A nanobody against the sulfur carrier subunit of molybdopterin synthase

We begin on the surface that the binder covers: a patch of strands bearing aromatic and aliphatic side chains, bordered by loops, a short stretch of helix and some acidic residues. It belongs to the molybdopterin synthase sulfur carrier subunit from Thermocladium, and the binder is a nanobody. Every structure and binding outcome here is inferred by computation, with nothing observed in an experiment.

The target sequence is: MRIKVWFLATLFNLAGDLWINMAVPDGATINDLLQAISNIKPAVIHAVMDGERLKRDYIITVNGRDIAFLSGSMTVLREGDEVAIFPSLILS

The starting nanobody is: QVQLVESGGGLVQVGGSLRLSCVVSGSIDNVISVGWYRQAPGKRREMVADIFSGGNTYYAGSVKGRFTISRDNAKKTSYLQMNNVKPEDTGVYYCRLFATRMYWGQGTQVTVSS

Computed backbone of the complex, before any changes:
Amino acid sequence: MRIKVWFLATLFNLAGDLWINMAVPDGATINDLLQAISNIKPAVIHAVMDGERLKRDYIITVNGRDIAFLSGSMTVLREGDEVAIFPSLILS
Amino acid sequence: QVQLVESGGGLVQVGGSLRLSCVVSGSIDNVISVGWYRQAPGKRREMVADIFSGGNTYYAGSVKGRFTISRDNAKKTSYLQMNNVKPEDTGVYYCRLFATRMYWGQGTQVTVSS
């Protein structure tokens, strides 16, 4: 299935692309998608991940919904889903 | 139907100022951010500035300190104030709205002349 991935705000410079299409297996999760992205955009994954976990400084949305309100990294993707990665809006 | 209309583009002298406006018409819920992007001839579209619903702003390094993004939610309008413009700022400027998907305006030309 095909997933559109957007790199917003500061991630645009690291990715070198505003968005990309990713081909992932049917039933893939956000975790599977992040692993697939690491093969083509390792600098982005290095910046946003701490080991296997998304850093608290970043948000991932699926069709505009934060995965924290879905199943987190286990959120299941569907054909044509739009995934966005961007810095957290929380200020300290 | 959601529509984004940019205005305020045109010819500006090096070191001058220009203000771009983007008006959103139609109904849209769950707006996450509004941004300004630009494309020079022969180059890819690049991020200029982005403002998120919580108020956080982000800028490309090349415009930080010179450009300011702002919004007026009551008027459904975002603004890009361009100060101390340089020849490198020449290009088509696009408004983008991020919600369930990305919405784009048609673009407005900015030309910086010496």

Numbering runs sequentially along each chain, with no antibody scheme. In the starting model, the nanobody's CDR3 lays Phe98 and Met102 on the target's strands around Leu8. From CDR2, Phe52 meets target Ala9 and Phe86, while Tyr58 rests on target Ala9, Thr10 and Pro87. The framework joins in, with Arg44 forming a salt bridge to target Asp17. Each step modifies the best design so far, which we call the parent.

We first make Thr100His and Met102Leu together in CDR3, and get a much poorer predicted binder. In the parent, Thr100 grazes target Asn63 and Gly64, and Met102 lies against target Trp6 and Leu8. The variant cannot be placed reliably on the target. Histidine may crowd the loop, or branched leucine may fit less well than flexible methionine, but we cannot separate the two. The parent stays.

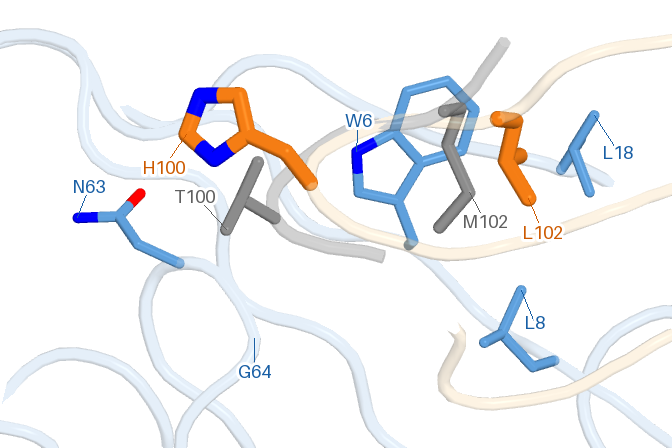
Thr100His and Met102Leu near target Trp6, Leu8, Leu18, Asn63 and Gly64, with old side chains gray, new ones orange and target residues blue. The close-ups each come from a single predicted structure, whose polar contacts are dashed; the text counts only contacts that most of the models share.

Tyr58Glu, in CDR2, gives a far poorer predicted binder and is dropped. The tyrosine covers target Ala9, Thr10 and Pro87, whereas the glutamate variant has no dependable pose. A flexible, charged side chain is probably a bad replacement for a broad ring on this uncharged patch.

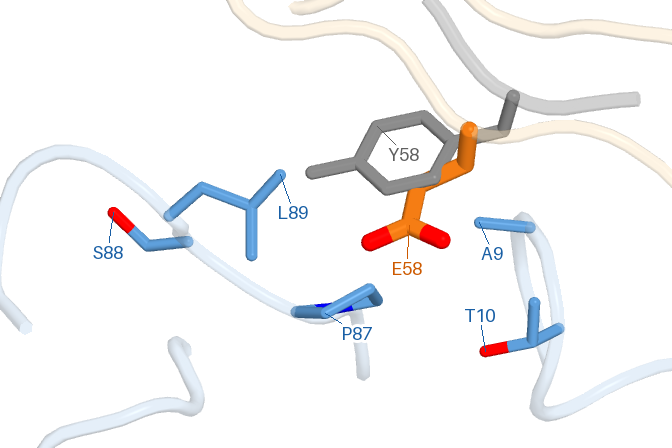
Tyr58Glu beside target Ala9, Thr10 and Pro87.

With Thr100Asp, in CDR3, the nanobody is a better predicted binder. Aspartate brushes target Asn63 and Gly64 just as threonine does, so the contacts do not explain the gain. A short, charged side chain may simply suit this polar edge. Asp100 goes into the new parent.

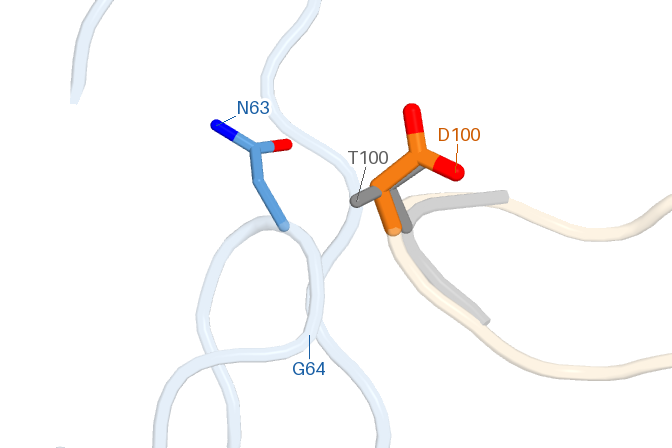
Thr100Asp next to target Asn63 and Gly64.

The next step, Gly54Arg in CDR2, yields a better predicted binder. Glycine has no lasting contact with the target, while arginine reaches target Leu89. The hydrocarbon stem of arginine can lie against a leucine, which plausibly extends the interface. The parent now carries Arg54 and Asp100.

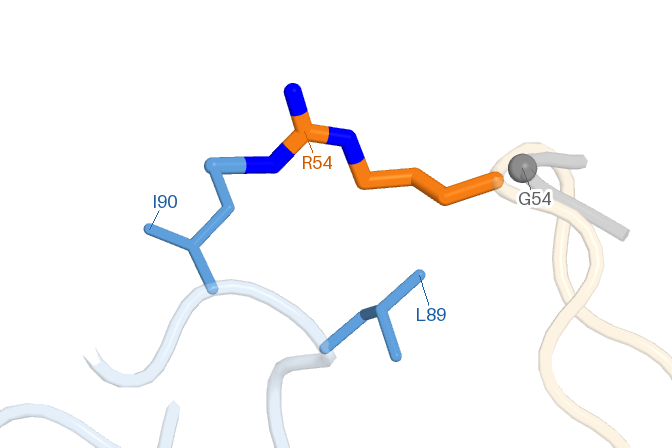
Gly54Arg with target Leu89 and Ile90.

Tyr58His makes the design a much poorer predicted binder. Histidine keeps the contact with target Ala9 but gives up those with Thr10 and Pro87. Its smaller, more polar ring seems unable to span the patch, and we keep tyrosine.

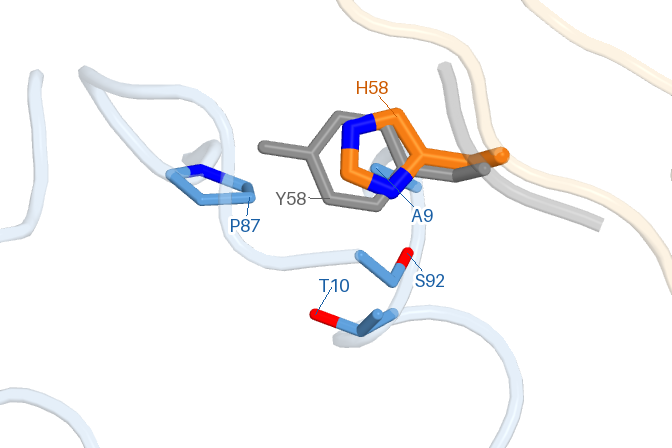
Tyr58His among target Ala9, Thr10, Pro87 and Ser92.

Pairing Asn56Asp with Tyr58Phe in CDR2 produces a poorer predicted binder. Position 56 still meets target Leu89, and phenylalanine covers the same target residues as tyrosine, but the binder's Arg54 loses its hold on Leu89. Either the new charge or the missing hydroxyl could be responsible. Neither substitution is kept, although the milder setback fits the idea that position 58 prefers a large aromatic ring.

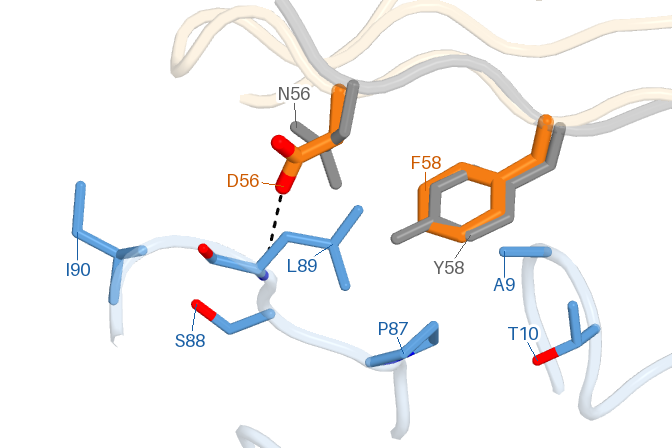
Asn56Asp and Tyr58Phe near target Ala9, Thr10, Pro87 and Leu89.

Now we combine Phe52Glu and Asn56Phe, and the result is a far poorer predicted binder. The parent's Phe52 sits on target Ala9 and Phe86, and its Asn56 on target Leu89; the variant finds no convincing placement. Putting a carboxylate on a nonpolar surface is a likely cost, though the added bulk at 56 may also matter. Both are discarded.

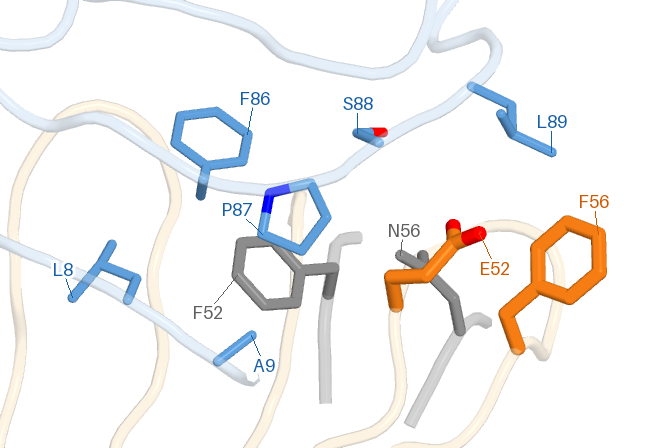
Phe52Glu and Asn56Phe with target Leu8, Ala9, Phe86 and Leu89.

Arg54Gln in CDR2, together with Arg96Glu in CDR3, gives a better predicted binder. Glutamine preserves the packing against target Leu89 and adds a hydrogen bond to its backbone, a job well suited to an amide. Arg96 only skims target Leu8, and Glu96 makes no persistent contact.

The surrounding interface shifts as well. Binder Ile32 gains target Thr61, binder Phe52 gains target Leu8, and binder Phe98 trades target Phe86 for Trp6. Meanwhile, the binder's Met102 leaves target Leu8 and its Trp104 leaves target Trp6. The benefit could come from the hydrogen bond, the repacking or both. Gln54 and Glu96 join Asp100 in the parent.

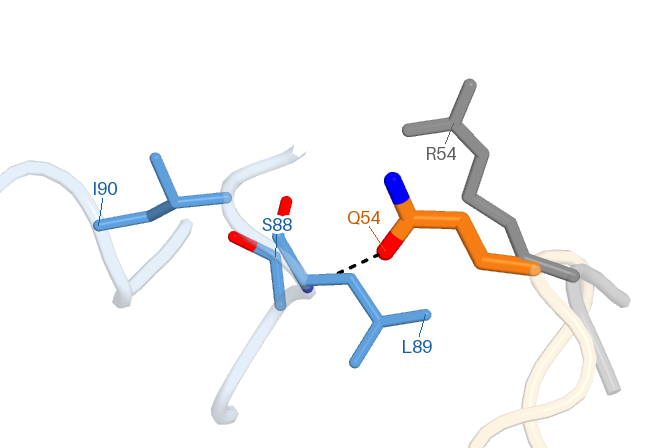
Arg54Gln alongside target Ser88, Leu89 and Ile90.

After Asp50Thr, in CDR2, we have a much poorer predicted binder. Aspartate makes only glancing contact with target Ala9, and threonine makes none that lasts. Elsewhere, binder Glu46 parts from target Phe12, and binder Arg101 from target Glu82. Asp50 may therefore help to organize the binding face indirectly, and it stays.

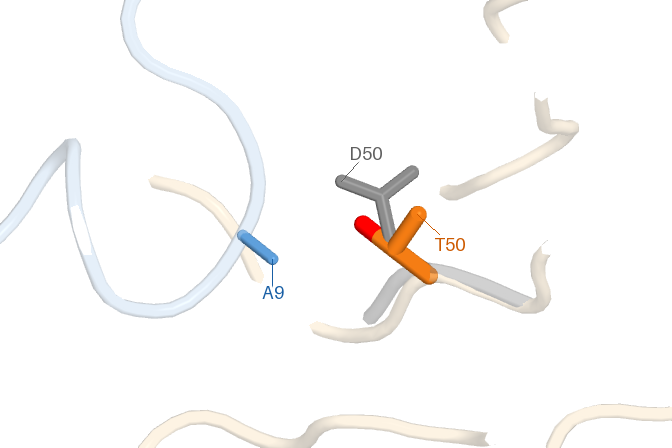
Asp50Thr opposite target Ala9.

A variant with Asp50Gly and Phe98Val is a far poorer predicted binder, and is set aside. It has no trustworthy pose. In the parent, Phe98 spans target Trp6, Leu8 and Ala84, a reach that valine probably lacks. But glycine also removes the Asp50 side chain near target Ala9, so we cannot blame the lost ring alone.

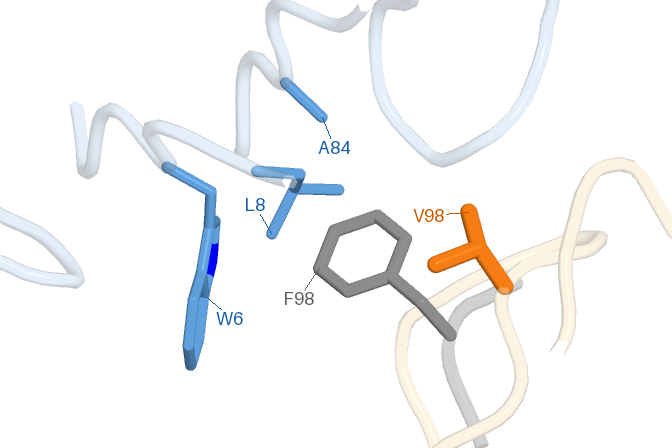
Phe98Val over target Trp6, Leu8 and Ala84.

Phe52Ile, on its own, leaves us with a much poorer predicted binder. Isoleucine still meets target Ala9 and Phe86 but no longer reaches Leu8, and the hydrogen bond from binder Gln54 to target Leu89 disappears. Being hydrophobic is apparently not enough here; the length and flat face of the ring seem to count. Phe52 remains.

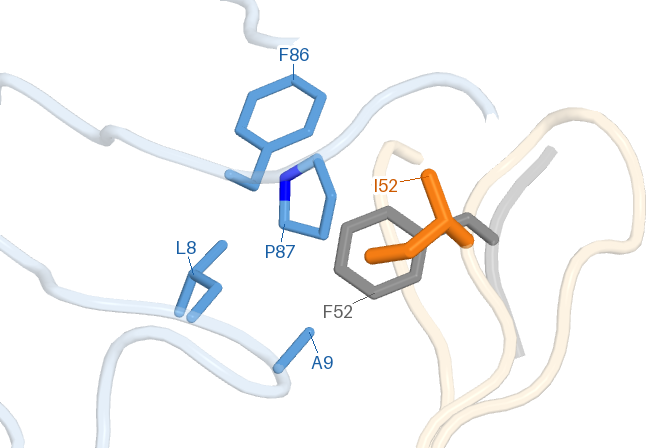
Phe52Ile against target Leu8, Ala9, Phe86 and Pro87.

The Gln54Phe step results in a far poorer predicted binder. The ring settles on target Phe86 and Ser88 instead of Leu89, and its side chain cannot supply glutamine's hydrogen bond. Binder Phe52 also loses target Leu8. The new packing does not appear to repay those losses, so the parent keeps glutamine.

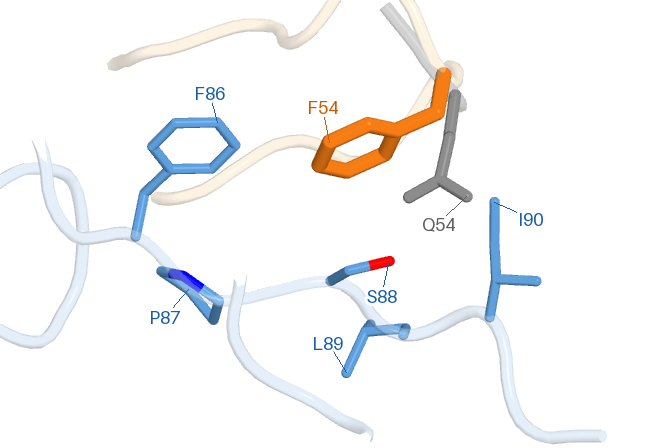
Gln54Phe beside the target stretch from Phe86 to Ile90.

Back in CDR3, Asp100Ser makes a much poorer predicted binder. Aspartate lightly touches target Asn63, Gly64 and Glu82, whereas serine sits more firmly on Asn63. Binder Tyr37 picks up target Phe12, but the binder's Ile32, Glu46 and Arg101 lose target Thr61, Phe12 and Glu82, respectively. Since aspartate outperforms both threonine and serine, its charge may help to position the loop. We retain it.

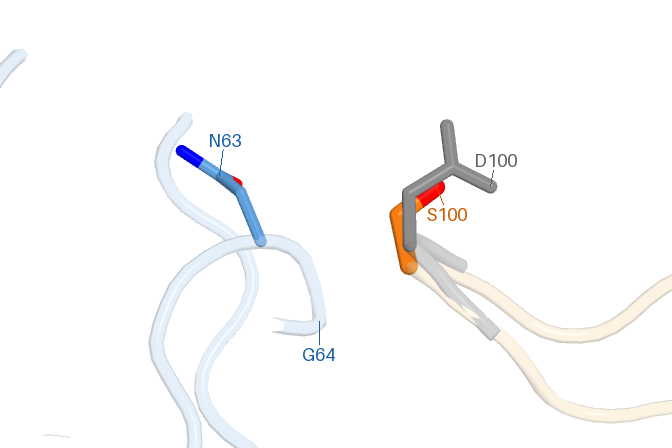
Asp100Ser near target Asn63 and Gly64.

When Tyr58Leu accompanies Asp100Ser, the design is a far poorer predicted binder. No reliable complex emerges to compare with the parent's. Leucine removes the ring that covers target Ala9, Thr10 and Pro87, but the serine is already costly alone, so we learn little about leucine itself. The parent is unchanged.

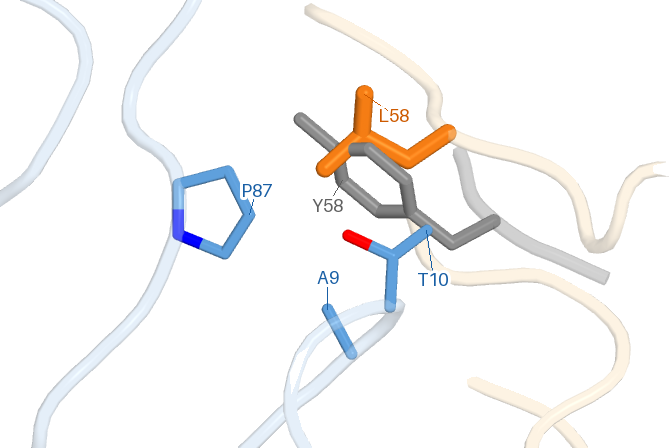
Tyr58Leu with target Ala9, Thr10 and Pro87.

Gln54Asn with the reversion Glu96Arg gives a much poorer predicted binder. Asparagine keeps both the packing and the backbone hydrogen bond at target Leu89, while Arg96 again brushes target Leu8. The earlier shifts of binder Ile32, Phe52, Phe98, Met102 and Trp104 all reverse. This suggests that position 96 governs that repacking, although the shorter amide at 54 may share in the loss. Neither substitution is carried forward.

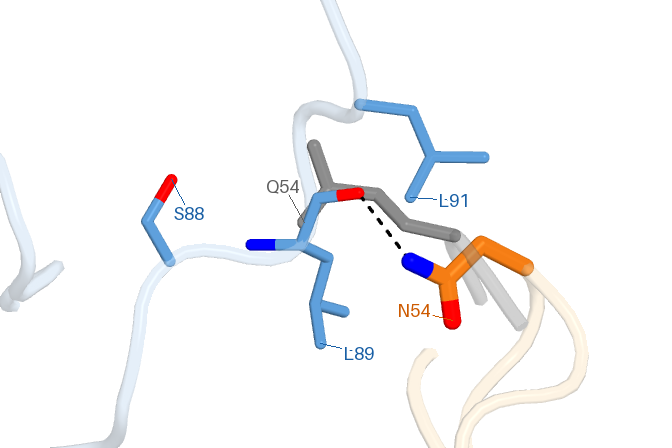
Gln54Asn next to target Ser88, Leu89 and Leu91.

With Phe52Ser, the nanobody is a far poorer predicted binder, and the parent stands. The variant's position on the target is uncertain. Small, polar serine presumably leaves empty the space that phenylalanine fills against target Leu8, Ala9 and Phe86.

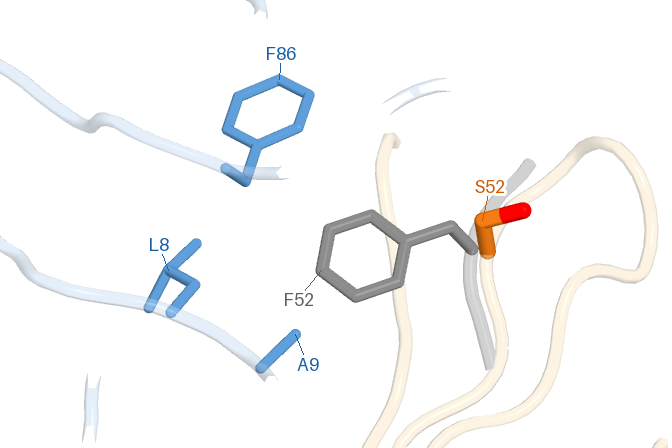
Phe52Ser, laid onto the parent's pose, with target Leu8, Ala9 and Phe86.

The best design overall carries Gly54Gln, Arg96Glu and Thr100Asp. It is a far better predicted binder than the starting nanobody, and its interface is modelled with confidence.

Its sequence is: QVQLVESGGGLVQVGGSLRLSCVVSGSIDNVISVGWYRQAPGKRREMVADIFSQGNTYYAGSVKGRFTISRDNAKKTSYLQMNNVKPEDTGVYYCELFADRMYWGQGTQVTVSS

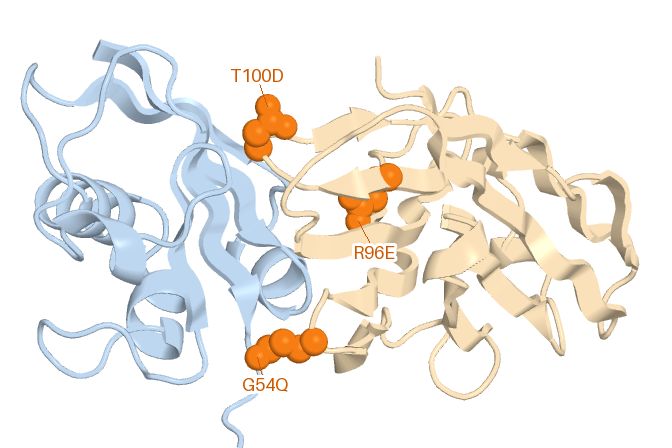
The whole final complex, with the target pale blue, the binder pale orange and the side chains that differ from the start as orange spheres.

So what does this target want? The predictions favor aromatic rings over its nonpolar patch: binder Phe52 on target Leu8, Ala9 and Phe86, and binder Tyr58 on target Ala9, Thr10 and Pro87. Binder Phe98 covers target Trp6, Leu8 and Ala84, though it is never tested alone. The framework's contacts, including the Arg44 salt bridge to target Asp17, persist in the best design but go untested.

Around that core, the predictions favor a binder with glutamine at 54, hydrogen bonded to the backbone of target Leu89, in combination with glutamate at 96. They also favor aspartate at 50 and 100. They argue against smaller or charged side chains at 52 and 58, against phenylalanine at 54, and against assuming that a residue is free to change because it hardly meets the target.